Mutating an antibody Fv against the enamine deaminase RidA

The target is the enamine deaminase RidA: MPLLRKQYPDIAPAGPTYSRSVIAGNMMFISGCTARGTDSQGKSMLEQLDVTLGRLVAVAAAEGAGPGSFAKITCFVTSIADYQLDSDRLEELFATHFQEEYPANSLIEISALAEPGLDVEVEAVVILE

The starting antibody Fv is: VH: QVQLQESGPGLVKPSETLSLTCTVSGFPVDSGSWHWVRQAPGKGLEWLGVIFGGKKPYYNTPFTSRLTISVDTSKNQFSLKLSSVTAADTAVYYCARAKEEALVHWGQGTLVTVSS VL: EIVLTQSPDFQSVTPKEKVTITCRASQSVQYSLHWYQQKPDQSPKLLIKHASTLQSGIPSRFSGSGSGTDFTLTINSLEAEDAATYYCQQSQSLPYTFGQGTKLEIK

This is the structural model for those sequences.
């Protein structure tokens, strides 16, 4: 099965050792996005999450997939307490980005992300038509 | 539209602390990334550090023990303190703002001389 | 840390000529390589971001190319106002680093 490896430098630039997305048939795997390089790097976790989810949705849209095509996400956070601090805002962010068609989701606490000021990273699996 | 202006003493005695302030207009200092860069006379550019979102600093390795970068949101300013200075710290100091990790906006630069 | 090595250190050039400046990174920076122009007694000015994206207000005679470890800044049909020192800078990883600079003088 041929794999299509793609970059989206205007949406979410990738590092030198991975692709922003890999497409296998109708499955699109999006490497973890963060708020890196945006004005939200160093801001609160939920402000970073807003940018991060926006990046994921924009990357999927570049391949013609809408928010409802997200099958799975995995959220890596530096603090579950910070993630849950404002549950109304968290629900609003997910409803806004996924238009209430929510993917399967795992939430995992980690000690750190790759750069200073990053508190959340989200990877995704998207089904293409 | 975004403008940055360095200010501070132009002369600092050896072993003392160099202290500079960058005044920002046209963008809130508690968003984005704010950088300090210096240039010794006749030499190239040297990146010193950054502060993200007004709170998350990162310092270049040689400066980790001497450098502090901080933010004052009420004045829309960010600052540099470099302790225990020597003649080797004589340079023009620039503040800068990055967009997409490129240094788009620069202050005009201020010369700081370390001399007895 | 990522070391950037520019070539040449210095070049004396004739107006209207094509000028090429290179920047080599000690490890891959992908496209996270930016070019600056600095005239005497002035702040650096961003010319090109992300290897090839020309900044607004910069003359079209400037262009950038490359990816990974090898990058080129090109000035087509050099003008007298282009006499300056040019720096590359990487943002692939912290700390950011600059090349040592390339000084262009006009004959």
């Amino acid at each position: 099965m041929p794999l299509l490896r793609k970059q989206y430098p205007d949406i979410a630039p990738a590092g030198p050792t991975y692709s922003r997305s890999v497409i296998a048939g109708n499955m699109m795997f999006i490497s973890g996005c963060t708020a890196r390089g945006t004005d939200s790097q160093g801001k609160s976790m939920l402000e970073q999450l807003d940018v991060t989810l926006g990046r994921l949705v924009a990357v999927a849209a570049a391949e013609g997939a809408g928010p409802g095509s997200f099958a799975k996400i995995t959220c890596f956070v530096t603090s579950i307490a910070d993630y849950q601090l404002d549950s109304d805002r968290l629900e609003e962010l997910f409803a806004t980005h996924f238009q209430e068609e929510y993917p399967a989701n795992s939430l995992i606490e980690i000690s750190a992300l790759a750069e200073p000021g990053l508190d959340v990273e989200v990877e995704a699996v998207v089904i293409l038509e | 539209q975004v403008q940055l202006q360095e200010s501070g003493p132009g002369l600092v005695k050896p072993s003392e602390t160099l202290s500079l302030t960058c005044t920002v207009s046209g963008f809130p200092v508690d968003s984005g990334s704010w950088h300090w860069v210096r240039q010794a006379p006749g030499k190239g550019l040297e990146w010193l550090g950054v502060i993200f979102g007004g709170k998350k600093p990162y310092y270049n390795t040689p400066f980790t023990s001497r450098l502090t970068i901080s933010v004052d949101t009420s004045k829309n300013q960010f600052s540099l303190k470099l302790s225990s200075v020597t003649a080797a710290d004589t340079a023009v100091y620039y503040c800068a703002r990055a967009k997409e990790e490129a240094l788009v906006h620069w202050g005009q630069g201020t010369l700081v001389t370390v001399s007895s | 840390e990522i070391v950037l090595t520019q070539s040449p250190d210095f070049q004396s050039v004739t107006p209207k000529e094509k000028v090429t400046i290179t920047c080599r990174a000690s490890q891959s920076v992908q496209y996270s390589l930016h070019w600056y122009q600095q005239k005497p007694d002035q702040s650096p000015k961003l010319l090109i971001k992300h290897a090839s994206t020309l900044q607004s207000g910069i003359p079209s005679r400037f262009s950038g190319s490359g990816s990974g470890t090898d990058f080129t800044l090109t000035i087509n049909s050099l003008e007298a106002e282009d006499a300056a020192t040019y720096y590359c800078q990487q943002s692939q990883s912290l700390p950011y680093t600059f090349g040592q600079g390339t000084k262009l003088e006009i004959k």

HC and LC mark the antibody's heavy and light chains, and residues without either label belong to the target. Numbering runs sequentially along each chain. All structures and changes in binding here are computed predictions, and none has been checked by measurement.

The site is made of target loops, mainly within Gln7 to Pro16, Arg36 to Lys43 and Glu115 to Asp119. At the start, HC Arg97 forms a salt bridge with Asp39, and HC Glu101 forms another with Arg36. HC Phe52, HC Tyr58 and LC Leu94 gather around Pro116, while LC Gln30 and LC Gln92 lie against Pro16.

1. Does HC S31R, in CDR-H1, leave binding unchanged? No, predicted binding falls sharply. HC Ser31 only grazes Asp39 and Lys43, and with arginine there the antibody cannot be placed reliably on the target. A long, positive side chain may be unwelcome beside Lys43. The starting design remains the best design so far.

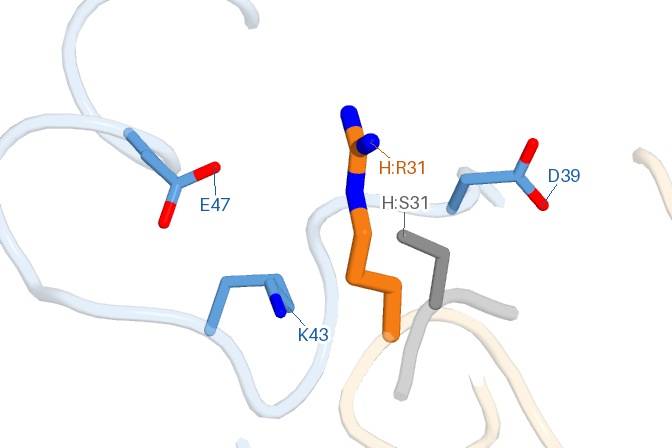
HC S31R is shown near Asp39, Lys43 and Glu47, with the old side chain gray, the new one orange and target residues blue. The close-ups each come from a single predicted structure, whose polar contacts are dashed; a bond that most other predictions lack is treated as absent in the text.

2. Is the mutant combining HC K99Y, LC Q30L and LC Q92E going to bind the target worse? No, it is predicted to bind better. In CDR-H3, HC Lys99 has no lasting contact, whereas tyrosine rests against Asp39. In CDR-L1, LC Leu30 gives up glutamine's hydrogen bond to the Gly15 backbone but still covers Gly15 and Pro16, a plausible home for a nonpolar side chain. In CDR-L3, LC Glu92 keeps both the contact with Pro16 and its own backbone's hydrogen bond to Arg36. No single mutation can take the credit, and all three are carried forward.

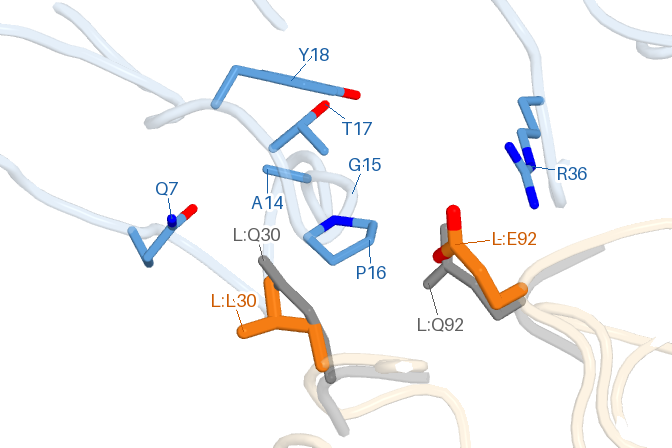
LC Q92E and LC Q30L are shown with Gly15, Pro16, Arg36 and neighboring residues.

3. How does LC L30Y alter the way the antibody recognises the target? Predicted recognition becomes much worse. Tyrosine keeps leucine's contacts with Gly15 and Pro16, reaches Ala14 and Gln7, and hydrogen bonds to the latter. LC Leu94 also gains contact with Glu115. These added contacts do not explain the loss, and leucine stays.

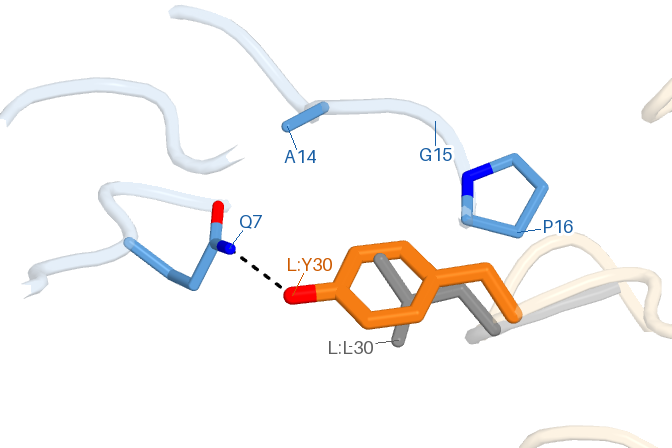
LC L30Y is shown with Gln7, Ala14, Gly15 and Pro16.

4. How does the LC L30F mutant bind compared with the best design so far? It is expected to bind about equally. Phenylalanine extends leucine's reach to Gln7 and Ala14, as tyrosine does, but without the hydrogen bond. A ring therefore seems to fit, which suggests that tyrosine's trouble lies in its hydroxyl, perhaps in the cost of taking it out of water. Leucine is kept.

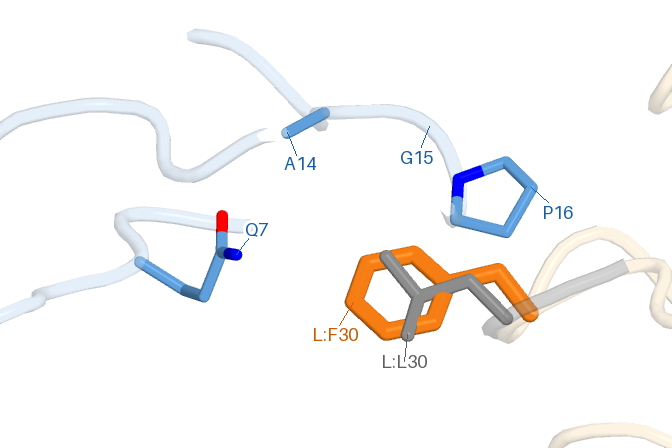
LC L30F is shown with Gln7, Ala14, Gly15 and Pro16.

5. Do HC S31I, HC E100K and LC E92L together leave binding unchanged? No, computed binding drops steeply. In the best design so far, HC Ser31 hydrogen bonds to the Asp39 backbone and touches Lys43, HC Glu100 in CDR-H3 pairs backbone to backbone with Gly37, and LC Glu92 engages Pro16 and Arg36. The mutant yields no dependable model of the complex. Losing two polar side chains or reversing a charge near the Arg36 loop could each be costly, but the effects cannot be separated. None of the mutations is kept.

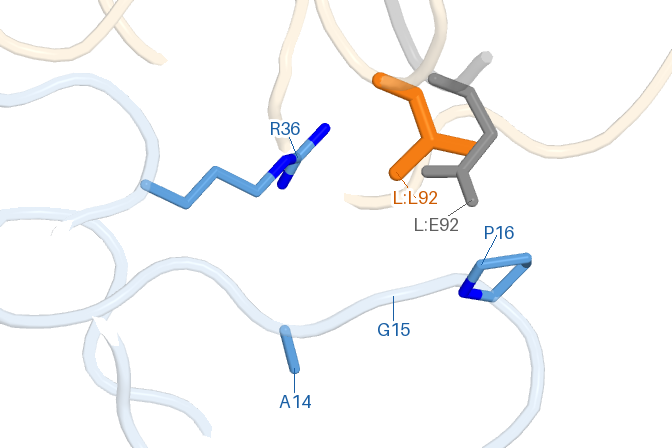
LC E92L is shown with Ala14, Gly15, Pro16 and Arg36.

6. Is the LC E92Y mutant going to bind the target worse? Yes, far worse by prediction. LC Glu92 lies against Pro16 with its backbone bonded to Arg36, while the tyrosine version settles into no clear arrangement. Tyrosine has the same backbone atoms, so the likely cause is its bulk or the loss of negative charge near Arg36. Glutamate stays.

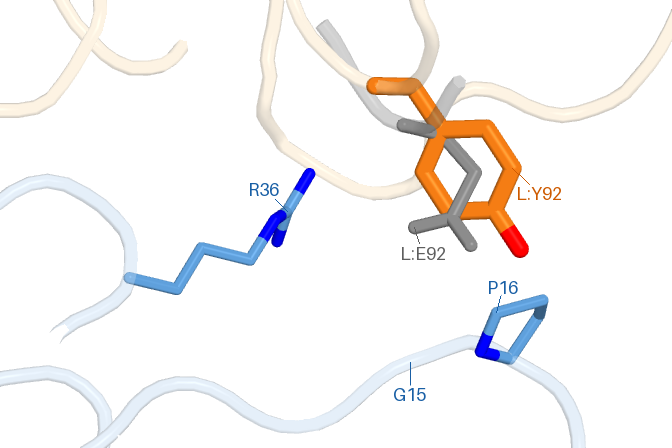
LC E92Y is shown with Gly15, Pro16 and Arg36.

7. How does HC Y99V alter recognition of the target? Modelled recognition is essentially unchanged. The smaller valine loses tyrosine's contact with Asp39 and finds no steady replacement, so that contact seems to contribute little. With nothing gained, tyrosine is retained.

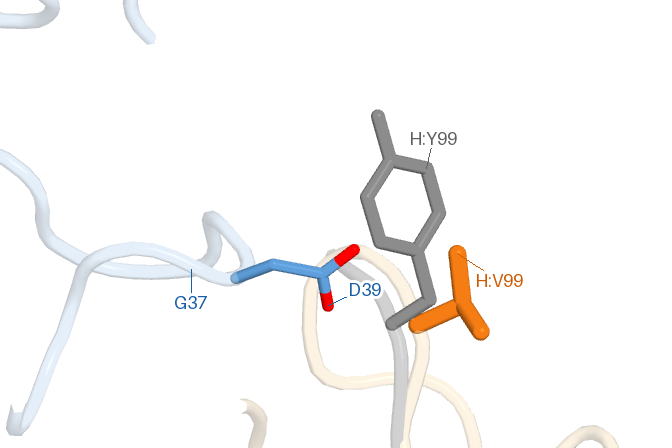
HC Y99V is shown with Gly37 and Asp39.

8. How does the LC S28I mutant compare with the best design so far? Its predicted binding is much the same. LC Ser28, in CDR-L1, just brushes Pro16, and isoleucine sits more fully against it. Although two nonpolar surfaces now meet, there is no evident benefit, and serine stays.

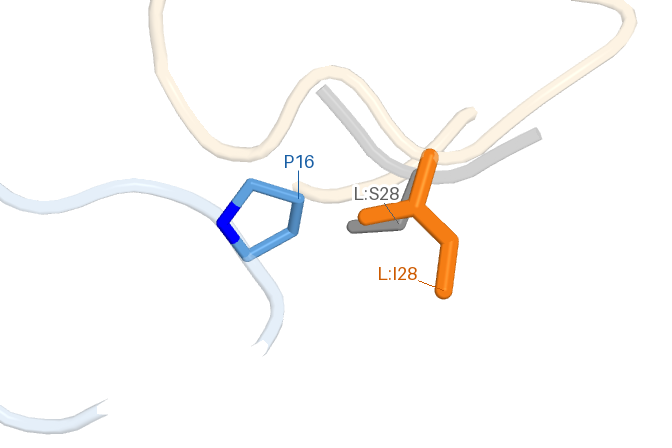
LC S28I is shown with Pro16.

9. Does LC E92F leave binding unchanged? No, it is predicted to go down a long way. Glutamate's contacts with Pro16 and Arg36 give way to a complex too uncertain to interpret. Because phenylalanine fares as badly as tyrosine, the hydroxyl is unlikely to be the problem here. This position seems to suit the flexible, polar glutamine and glutamate better than a ring, and glutamate is kept.

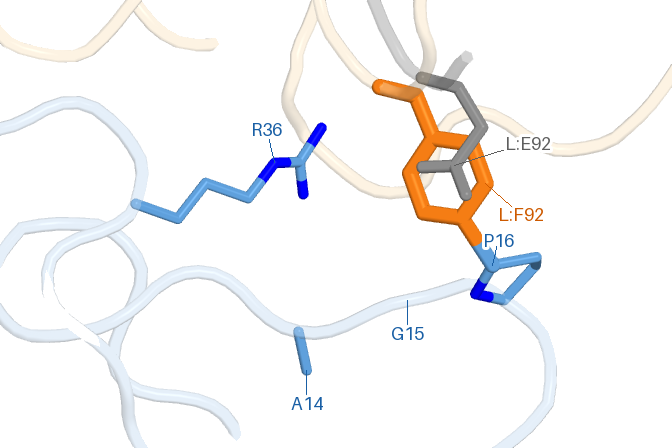
LC E92F is shown with Ala14, Gly15, Pro16 and Arg36.

10. Is the HC K56Y mutant going to bind the target worse? No, the prediction is for better binding. HC Lys56, in CDR-H2, hardly reaches Pro116, whereas tyrosine lies across Gly42, Pro116 and Gly117. Glycines leave the backbone exposed and proline offers a nonpolar ring, so this patch probably suits a flat aromatic side chain. Elsewhere, the HC Asp30 backbone gains a hydrogen bond to Lys43, and LC Leu30 reaches Gln7 and Ala14. HC Glu101 is no longer close to the similarly charged Glu115, and LC Leu94 leaves Pro116. The mutation is carried forward.

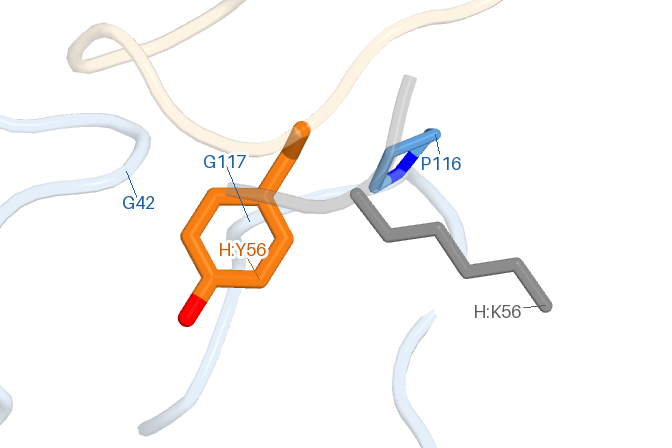
HC K56Y is shown with Gly42, Pro116 and Gly117.

11. How does HC G32K alter the way the antibody recognises the target? Computed recognition worsens greatly. HC Gly32, in CDR-H1, makes a backbone-to-backbone hydrogen bond with Asp39, and the lysine mutant has no trustworthy placement. So close an approach of two main chains probably leaves no room for a long side chain. Glycine stays.

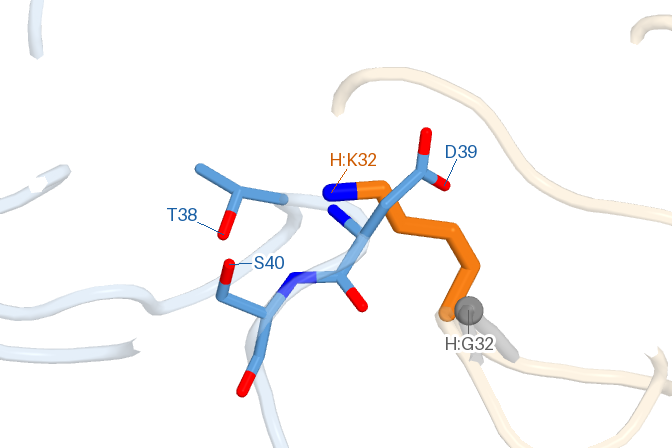
HC G32K, overlaid on the earlier design's pose, is shown with Thr38, Asp39 and Ser40.

12. How does a mutant with HC S31R, LC S32N and LC S91E compare with the best design so far? It is predicted to bind far more weakly. HC Ser31 hydrogen bonds to Lys43, whereas arginine touches that lysine without the bond and brings two positive charges together. The other changes look favorable. LC Ser32, in CDR-L1, only skims Pro13 and Ala14, but asparagine hydrogen bonds to the Ala14 backbone. LC Glu91, in CDR-L3, keeps serine's backbone bond to Arg36 and adds a salt bridge to it. Meanwhile, LC Ser28, LC Leu30 and LC His50 lose their packing against Pro16, Gln7 and Pro13, respectively. Arginine is a natural suspect, given its result alone, though it may not be the only cause. The set is dropped.

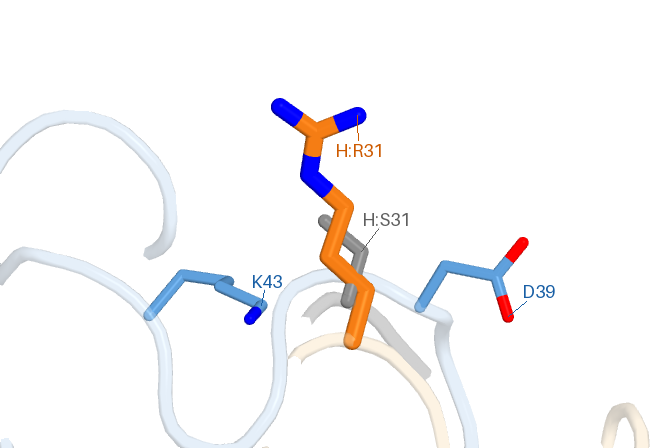
HC S31R is shown with Asp39 and Lys43.

13. Does HC D30T leave binding unchanged? No, expected binding is much weaker. HC Asp30, in CDR-H1, hydrogen bonds through its backbone to Lys43, and with threonine no convincing complex emerges. Removing a negative charge beside the lysine may matter, or the branched side chain may reshape the loop. Aspartate is retained.

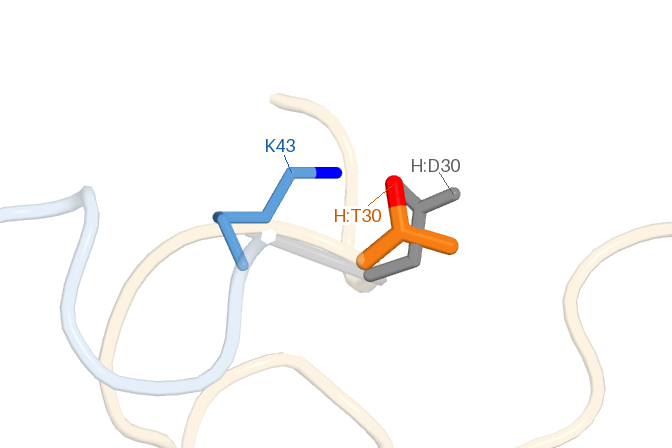
HC D30T, overlaid on the earlier design's pose, is shown with Lys43.

14. Is the mutant with LC S32N alone going to bind the target worse? No, it is predicted to bind better. Where serine scarcely meets Pro13 and Ala14, the longer asparagine hydrogen bonds to the Ala14 backbone. LC Tyr31 gains a hydrogen bond to Gln7, and LC Leu30 trades contact with Gln7 for Pro16. These gains apparently outweigh a lost hydrogen bond between LC Thr53 and Asp10 and the renewed closeness of HC Glu101 to Glu115. Asparagine is carried forward, and its benefit seems to have been masked by its companions in mutant 12.

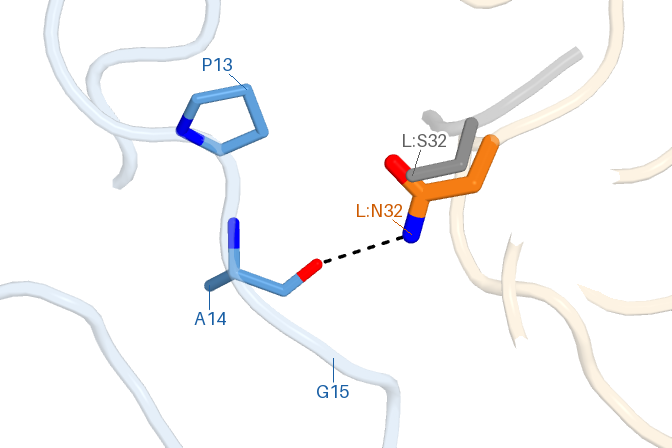
LC S32N is shown with Pro13, Ala14 and Gly15.

15. How do HC F52Y, LC T53R and LC E92Y together alter recognition? It is predicted to worsen severely. Beforehand, HC Phe52 in CDR-H2 rests on Gln41 and Pro116, LC Thr53 in CDR-L2 lightly touches Asp10, and LC Glu92 meets Pro16 and Arg36. The mutant's contacts cannot be assigned with confidence. LC E92Y is damaging alone and could account for the loss, which leaves the other two mutations unjudged. None is kept.

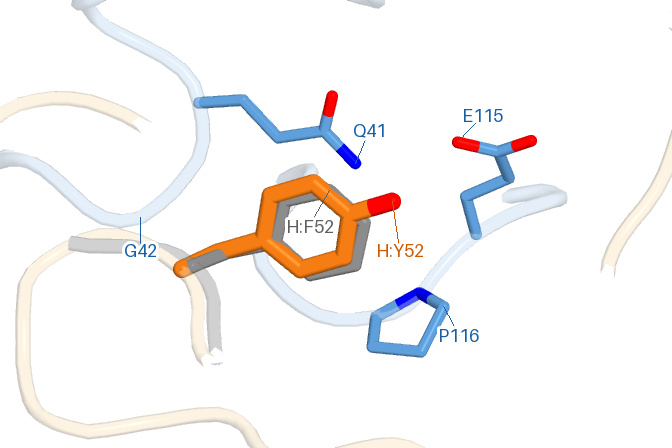
HC F52Y is shown with Gln41, Gly42, Glu115 and Pro116.

The best design overall is mutant 14, which carries HC K56Y, HC K99Y, LC Q30L, LC S32N and LC Q92E. Its interface is modelled with confidence, and it is predicted to bind far better than the start.

Its sequence is: VH: QVQLQESGPGLVKPSETLSLTCTVSGFPVDSGSWHWVRQAPGKGLEWLGVIFGGKYPYYNTPFTSRLTISVDTSKNQFSLKLSSVTAADTAVYYCARAYEEALVHWGQGTLVTVSS VL: EIVLTQSPDFQSVTPKEKVTITCRASQSVLYNLHWYQQKPDQSPKLLIKHASTLQSGIPSRFSGSGSGTDFTLTINSLEAEDAATYYCQQSESLPYTFGQGTKLEIK

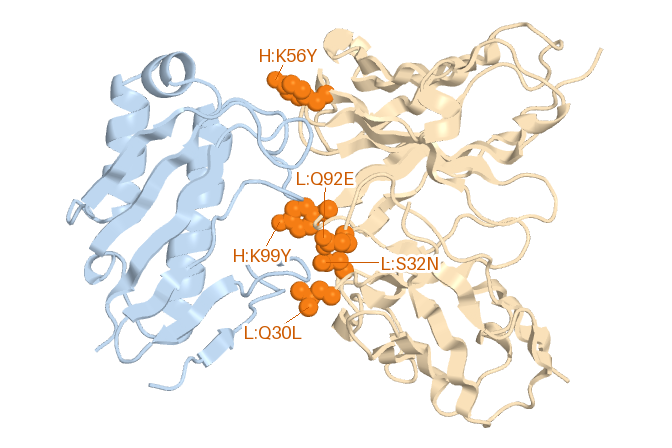
The whole final complex is shown with the target pale blue, the antibody pale orange and side chains that differ from the start as orange spheres.

What, then, does RidA want from a binder? Along Arg36 to Lys43, the predictions favor complementary charges and close backbone pairing. HC Arg97 meets Asp39, HC Glu101 meets Arg36, and HC Asp30 and the small, polar HC Ser31 hold Lys43, while HC Gly32 and HC Glu100 bond to the target's main chain. Around Pro116 they favor aromatic rings at HC 52, 56 and 58. Along Gln7 to Pro16 they favor leucine or phenylalanine at LC 30, with LC Tyr31 and LC Asn32 bonding to the Ala14 backbone. A flexible, polar residue such as glutamate suits LC 92, between Pro16 and Arg36.

The predictions argue against arginine at HC 31, lysine at HC 32, threonine at HC 30, tyrosine at LC 30 and aromatic rings at LC 92. Extra packing at HC 99 or LC 28 makes little computed difference, so an added contact is not in itself a reason to expect tighter binding.